# Fitting a nanobody to a cysteine-rich CPCC domain

An isoleucine in a loop marked the centre of this site on a cysteine-rich CPCC domain-containing protein from Bacteroidota. A group of aspartates lay to one side of it, and a nonpolar patch of proline, phenylalanine and leucine to the other. Every structure and binding effect described here was computed, not measured.

Target sequence: MDKTNKTKCACCGFLTLDIDVISDICPVCFWQKDFYQEEHIDDSGGPNLVSLREARENFKSFGAIEERFVNLVRPPKKDEIKE

Starting nanobody: EVQLVESGGGVVQPGGSLRLSCAASGFTFKDYFMHWVRQAPGKGPEWVSSISRRTGIELYADSVKGRFTISRDNSKNTLYLQMNSLRPEDTALYYCARTKNFYLELLEQGEGFDYSSQGTLVTVSS

This is the structural model for those sequences.
């Protein structure tokens, strides 16, 4: 069975991003998909001001990549949690 | 060629509402972040609102939060701005703009936008 046209966000792990888009902002954690930062997890100099490692820690702590975005994101939907 | 055509502006009284539209052509609309920017007479450009490509993330300048709503319809290649509770300070020429990447700090400084369109004029006065 094909998955929906979604792929996992590198920060939160939920299936929130279109598989055929180069980049977008995850609606659950606010991580902006970026191949460079996802390949260099300690680098903070991309479209995200925090590194992927920092973003993952922040998401676990307060639910978004940075505190300023906590009220702009939402919990994952049922179909975003699967596998 | 890339085209962005704004419409829906006009003259309204304070407290009124307008809905702006931005018709896009010449590029793959759903692959771009879209923005509303305004320029009041004698002032530089001011970022108003942005929307993510496909994930429904909406951002607003503090001056318009709670009053304006950005939306997009990727099937119609159209961006919208619903403006409610309008104030004289909202008087400006409104432009839509696109970007490949989203850099909030640059947007808040009025940087990185394509302003090749004519815009649509909104005048709020009694």
């Amino acid at each position: 069975m094909d998955k929906t046209n979604k792929t996992k966000c590198a920060c939160c792990g939920f299936l929130t991003l279109d598989i055929d888009v180069i980049s977008d902002i995850c609606p659950v954690c606010f991580w902006q998909k970026d191949f460079y930062q996802e390949e260099h997890i300690d680098d903070s100099g991309g479209p995200n001001l925090v590194s992927l490692r920092e973003a993952r820690e922040n998401f676990k702590s307060f639910g978004a990549i940075e505190e300023r975005f906590v009220n702009l994101v939402r919990p994952p939907k049922k179909d975003e949690i699967k596998e | 060629e890339v085209q962005l055509v704004e419409s829906g502006g006009g003259v309204v009284q304070p407290g009124g509402s307008l809905r702006l539209s931005c018709a896009a052509s010449g590029f793959t609309f759903k692959d771009y972040f879209m923005h509303w920017v305004r320029q009041a007479p004698g002032k530089g450009p001011e970022w108003v609102s942005s929307i993510s490509r496909r994930t429904g993330i909406e951002l607003y300048a503090d001056s318009v939060k709670g009053r304006f709503t950005i939306s997009r319809d990727n099937s119609k290649n159209t961006l919208y701005l619903q403006m409610n509770s309008l104030r004289p300070e909202d008087t400006a020429l409104y432009y839509c703009a696109r970007t490949k990447n989203f850099y909030l700090e640059l947007l808040e400084q009025g940087e990185g936008f394509d302003y090749s369109s004519q815009g649509t004029l909104v005048t709020v006065s009694s």

Residues are numbered sequentially along each chain, not by an antibody scheme. The central isoleucine, target Ile25, was surrounded by binder Phe33, Thr55, Ile57 and Phe102. Each variant was compared with the current lead, initially this starting nanobody.

## The acidic edge

The first variant combined R54V, T55L and N101L. Binder Arg54 had formed salt bridges with target Asp18 and Asp20, binder Thr55 had hydrogen-bonded to target Asp24 and Ile25, and binder Asn101 had grazed target Gln32. As a result of these mutations, predicted affinity fell sharply. No reliable binding geometry emerged. Replacing charged and polar partners with hydrocarbon was a plausible cause, although no single mutation could be blamed.

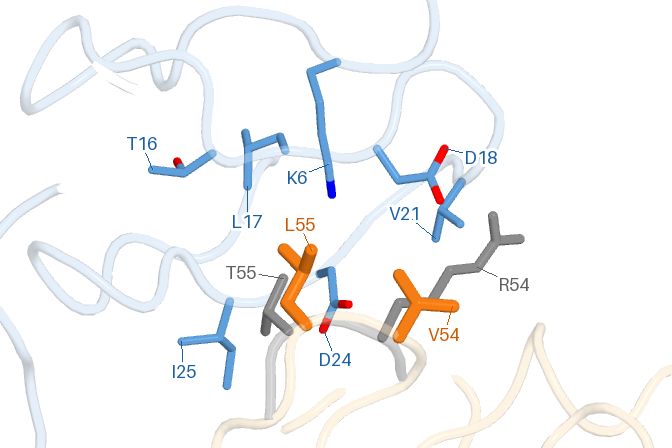
T55L and R54V near target Asp18, Val21, Asp24 and Ile25, with old side chains in gray, new ones in orange and target residues in blue. Only one of the repeated predictions is pictured each time, with dashes for its possible hydrogen bonds; the description keeps to bonds found in a majority of the models.

## The nonpolar patch and its surroundings

I57H replaced a side chain that rested against target Ile25, Pro27 and Phe30. If this mutation was made, binding was expected to be far poorer. The nanobody could no longer be placed with confidence, probably because a polar imidazole ring suited neither the shape nor the chemistry of this patch.

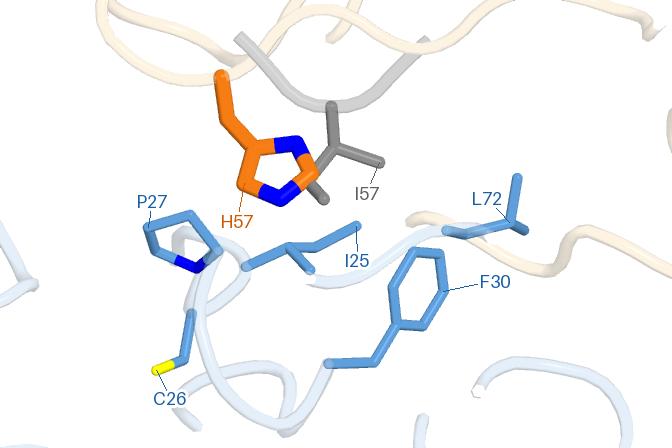
I57H beside target Ile25, Pro27 and Phe30.

F102T removed a ring that lay against target Ile25, at a position whose backbone hydrogen-bonded to target Gln32. With this mutation, the modelled association seemed to deteriorate. Threonine kept the backbone bond but lost the packing, and a new hydrogen bond from binder Thr55 to target Asp24 apparently did not compensate.

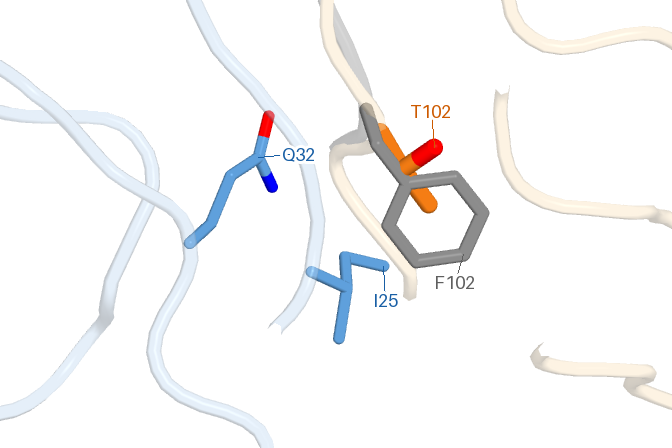
F102T beside target Ile25 and Gln32.

L59F enlarged a residue that touched target Phe30 and Leu72. As a result, predicted affinity decreased. The new ring met target Ile25 and Phe30 but left Leu72, while binder Arg53 and Leu104 lost their packing against target Asp24 and Phe69, respectively. The added bulk may have shifted the wider interface.

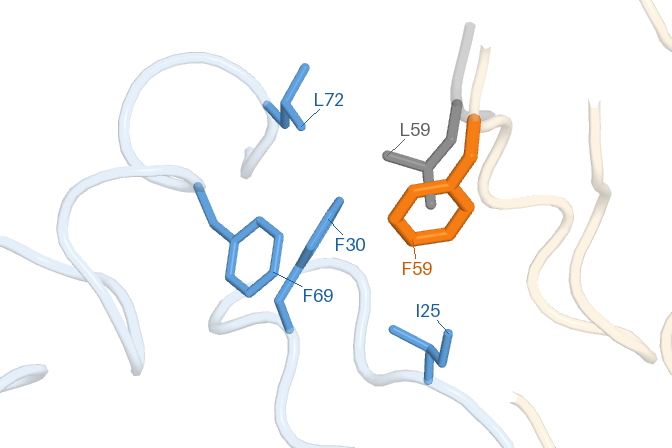
L59F among target Ile25, Phe30, Phe69 and Leu72.

I57V trimmed one carbon from the side chain facing target Ile25, Pro27 and Phe30. If this mutation was made, binding was predicted to be better, and the variant became the current lead. Valine retained the same partners, which suggested that it fitted a tight space more comfortably while remaining nonpolar.

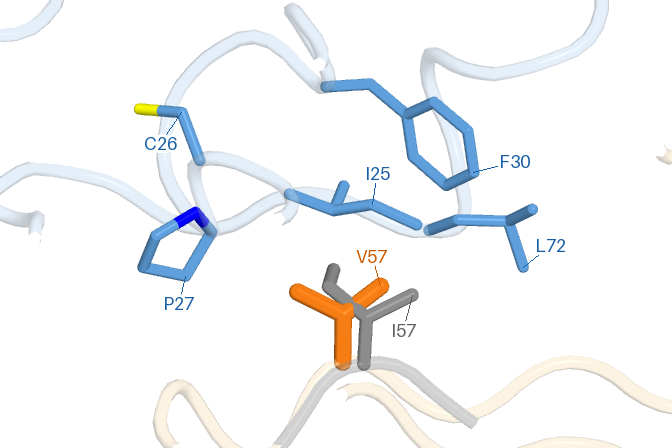
I57V against target Ile25, Pro27 and Phe30.

D31H altered a binder residue that had no lasting contact with the target. With this mutation, the computed association seemed to deteriorate severely. Histidine made no lasting contact either, so the interface offered no explanation.

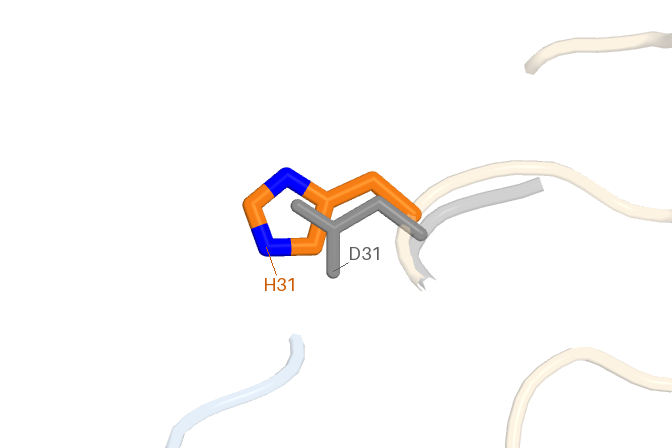
D31H, with no target residue near enough to be drawn.

V57M, L59F and F102T together changed the binder residues that covered target Ile25, Pro27, Phe30 and Leu72. As a result, predicted affinity dropped steeply, and no dependable model of the complex was obtained. L59F and F102T had each been unfavorable alone, so their costs may have accumulated, while methionine's share remained unknown.

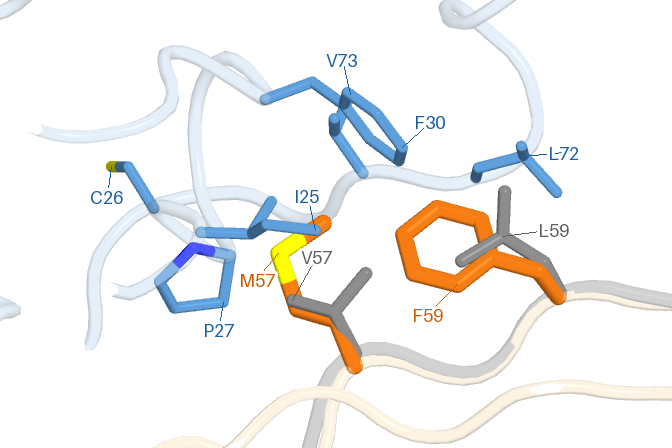
V57M and L59F laid onto the earlier design's pose, near target Ile25, Pro27, Phe30 and Leu72.

## From the central loop to the rim

Another variant joined F33E, T55A and Y103L. Binder Phe33 had leaned on target Ile25, binder Thr55 had hydrogen-bonded to that residue's backbone, and binder Tyr103 had touched target Pro47. If all three mutations were made, binding was expected to be much poorer. The arrangement of the complex became uncertain. A carboxylate beside the isoleucine and the loss of threonine's hydroxyl were both plausible causes.

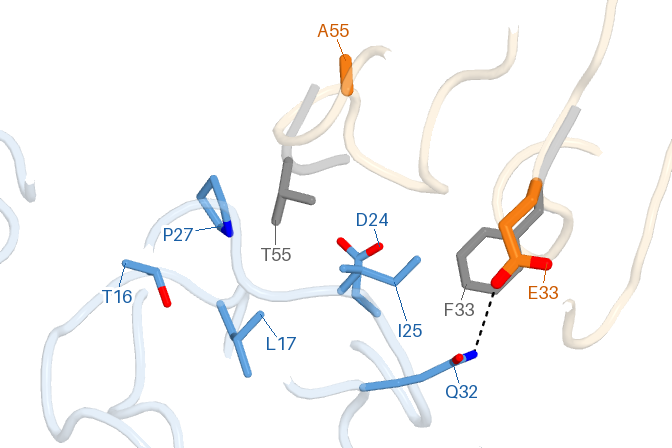
T55A and F33E around target Asp24, Ile25, Pro27 and Gln32.

Y103H put a smaller ring in place of the one lying against target Pro47. With this mutation, the modelled association seemed to hold, and the current lead was retained. Histidine still met the proline, and binder Phe102 gained contact with target Phe30. Tyrosine itself appeared dispensable.

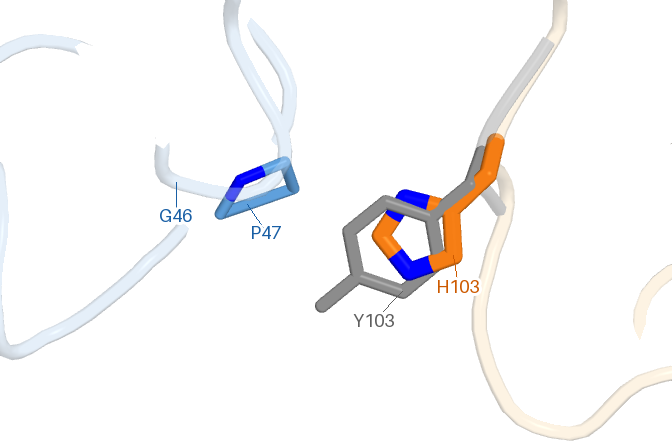
Y103H beside target Gly46 and Pro47.

L59S shortened the side chain that spanned target Phe30 and Leu72. As a result, computed affinity decreased greatly, and the binder had no well-defined placement. A small polar serine probably could not cover these nonpolar residues. Taken with L59F, this suggested a need for both hydrophobicity and moderate size.

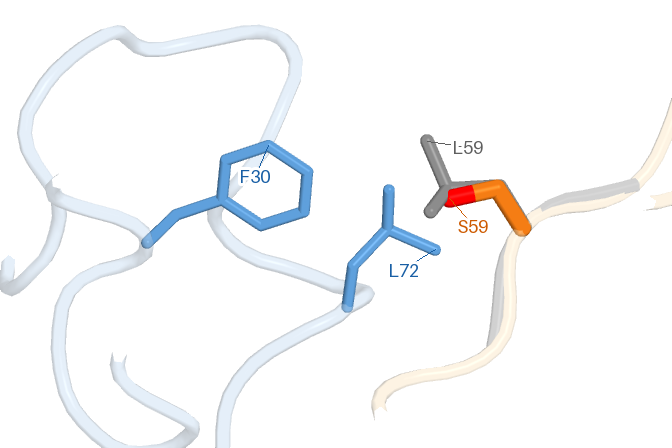
L59S laid onto the earlier design's pose, beside target Phe30 and Leu72.

R53G, T55S and V57L came together in one binder loop. Its Arg53 had engaged target Ser23 and Asp24, its Thr55 target Asp24, Ile25 and Pro27, and its Val57 the nonpolar patch. If these mutations were made, binding was predicted to be poorer. Glycine only brushed target Asp24, serine preserved the hydrogen bonding, and leucine lost target Ile25. New contacts elsewhere, including a backbone hydrogen bond from binder Lys100 to target Ser23, apparently failed to offset the combined losses.

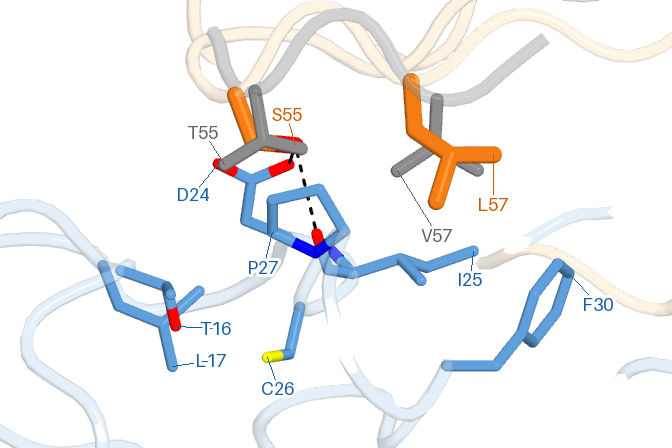
T55S and V57L along target Asp24, Ile25, Pro27 and Phe30.

Y103N exchanged the ring on target Pro47 for a short amide. With this mutation, the predicted association seemed to hold, leaving the current lead in place. Asparagine made no persistent contact and binder Leu104 left target Phe69, while binder Phe102 gained target Phe30. Packing on the proline therefore seemed to contribute little.

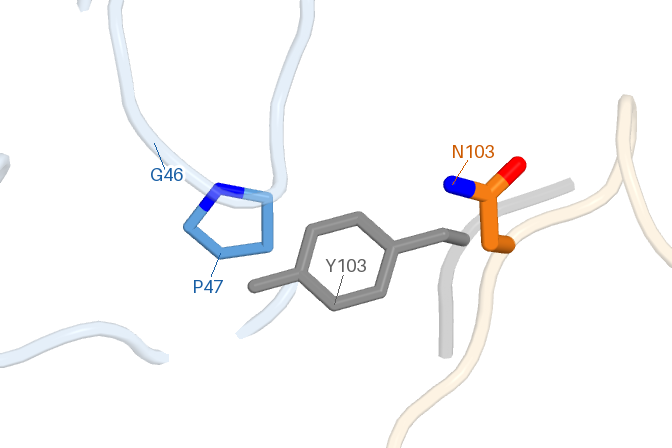
Y103N near target Gly46 and Pro47.

N101L, Y103R and E111I changed three binder residues, of which only Tyr103 had a steady partner, target Pro47. As a result of these mutations, predicted affinity increased, and all three joined I57V in the current lead. The leucine skimmed target Ser23 and Gln32, the arginine grazed target Pro47, and the isoleucine had no regular contact. Binder Phe33 and Phe102, however, gained packing on target Asp24 and Phe30, respectively. The benefit may have been indirect and could not be assigned to one mutation.

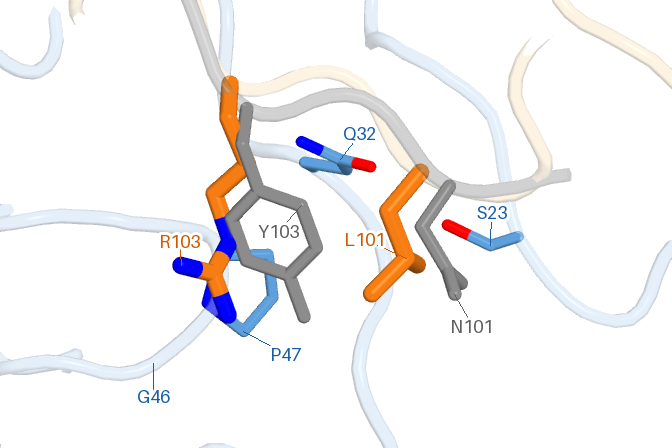
Y103R and N101L near target Ser23, Gln32 and Pro47.

## Around target Asp24 and Ile25

S52G, T55D and F102Y were introduced together. Binder Ser52 had lightly touched target Asp24 and Ile25, binder Thr55 had hydrogen-bonded to both, and binder Phe102 had covered target Ile25 and Phe30. If these mutations were made, binding was expected to be far poorer. No trustworthy geometry resulted. Repulsion between the new aspartate and target Asp24 was one possible reason, but the variant did not isolate it.

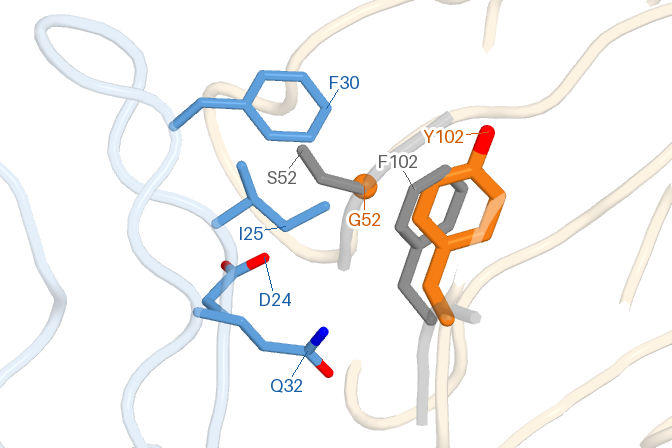
F102Y and S52G laid onto the earlier design's pose, near target Asp24, Ile25, Phe30 and Gln32.

F33L replaced the ring resting on target Asp24 and Ile25. With this mutation, the modelled association seemed to weaken. Leucine kept only the isoleucine contact, which binder Ser52 now shared. The broader aromatic face probably covered this loop better.

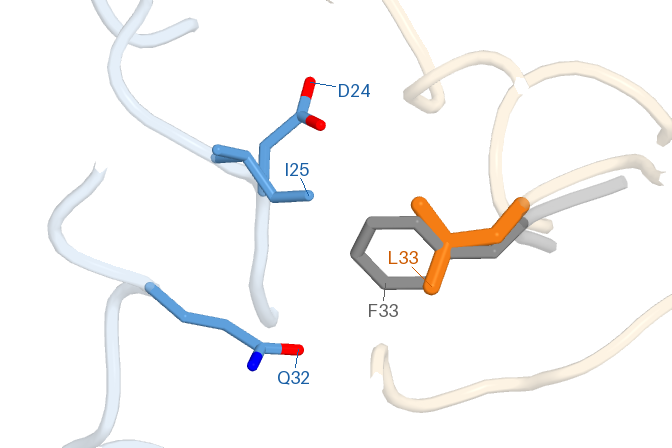
F33L beside target Asp24, Ile25 and Gln32.

V57Y placed a phenol where valine had met target Ile25, Pro27 and Phe30. As a result, predicted affinity fell substantially. The complex could not be modelled with confidence, and the likeliest reason was too little room for a ring.

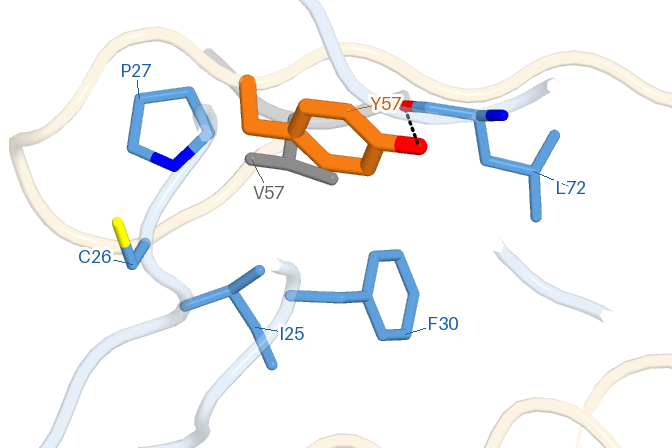
V57Y facing target Ile25, Pro27 and Phe30.

F33R substituted a long, charged side chain for the ring on target Asp24 and Ile25. If this mutation was made, binding was predicted to be much poorer. No settled binding mode appeared. Any attraction to the aspartate was presumably outweighed by losing the ring and burying a charge beside the isoleucine.

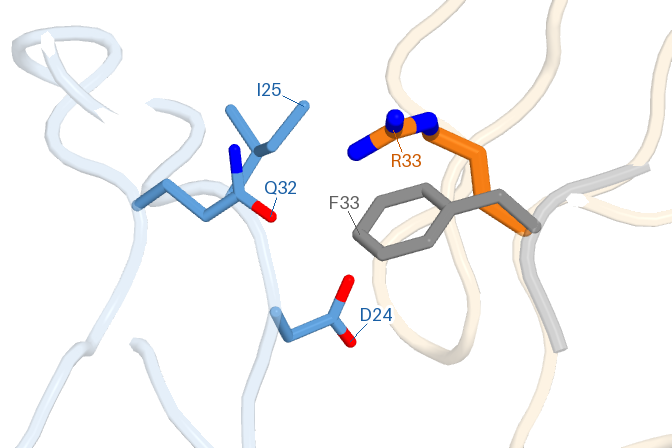
F33R laid onto the earlier design's pose, near target Asp24, Ile25 and Gln32.

V57W introduced an indole at the position touching target Ile25, Pro27 and Phe30. With this mutation, the computed association seemed to deteriorate drastically. The binder's placement was again uncertain, suggesting that hydrophobicity could not make up for excess size.

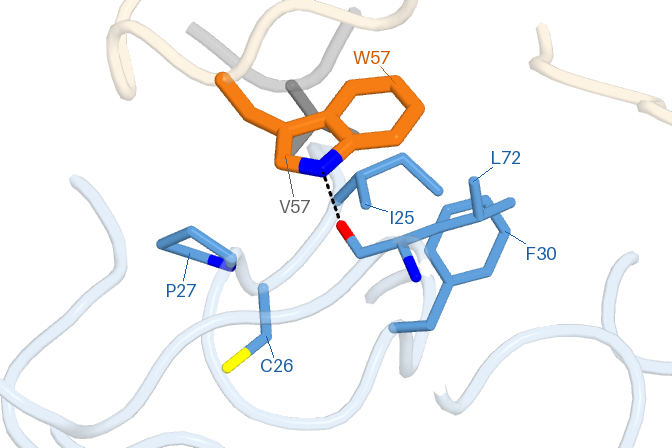
V57W next to target Ile25, Pro27 and Phe30.

R53K exchanged one basic residue for another where arginine had packed against and hydrogen-bonded to target Ser23 and Asp24. As a result, predicted affinity increased, and the variant became the current lead. Lysine reproduced those interactions, and binder Phe33 gained contact with target Gln32. The slimmer side chain may have let the surfaces settle together, although its own contacts did not explain the gain.

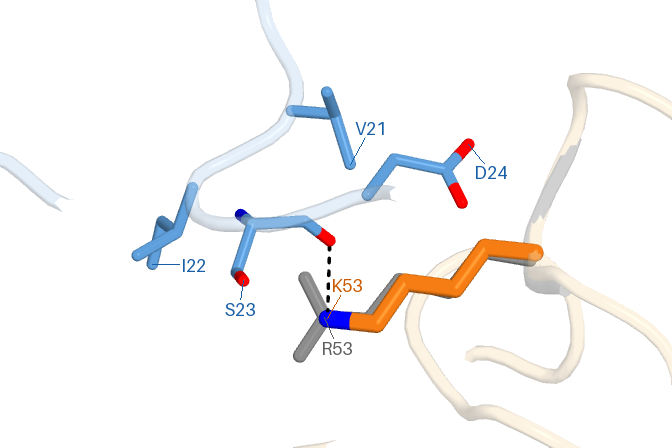
R53K beside target Val21, Ser23 and Asp24.

## The interface as a whole

The best design carried R53K, I57V, N101L, Y103R and E111I. It was predicted to bind far better than the starting nanobody, through a confidently modelled interface.

Final nanobody: EVQLVESGGGVVQPGGSLRLSCAASGFTFKDYFMHWVRQAPGKGPEWVSSISKRTGVELYADSVKGRFTISRDNSKNTLYLQMNSLRPEDTALYYCARTKLFRLELLEQGIGFDYSSQGTLVTVSS

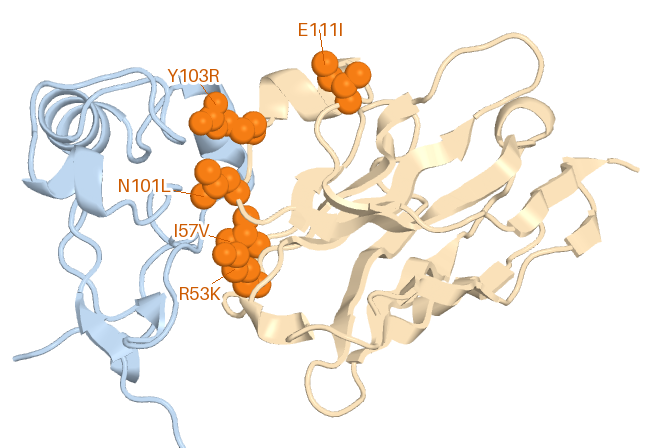
The whole final complex, with the target in pale blue, the binder in pale orange and side chains that differ from the start as orange spheres.

The predictions favored a closely fitted nonpolar surface over target Ile25, Pro27, Phe30 and Leu72. On the binder, this meant phenylalanines at positions 33 and 102, a small valine at 57 and a medium-sized leucine at 59. Beside that core, the favored design used Lys53 against target Ser23 and Asp24, Arg54 to pair with target Asp18 and Asp20, and Thr55 to hydrogen-bond to the backbone of target Ile25, though the last two binder positions were never varied alone. Binder position 103, near target Pro47, accepted quite different side chains.

The predictions disfavored rings at binder position 57, serine or phenylalanine at 59, a charged or smaller residue at 33, and threonine at 102. They also favored keeping binder Asp31 over histidine, even though it had no steady contact with the target.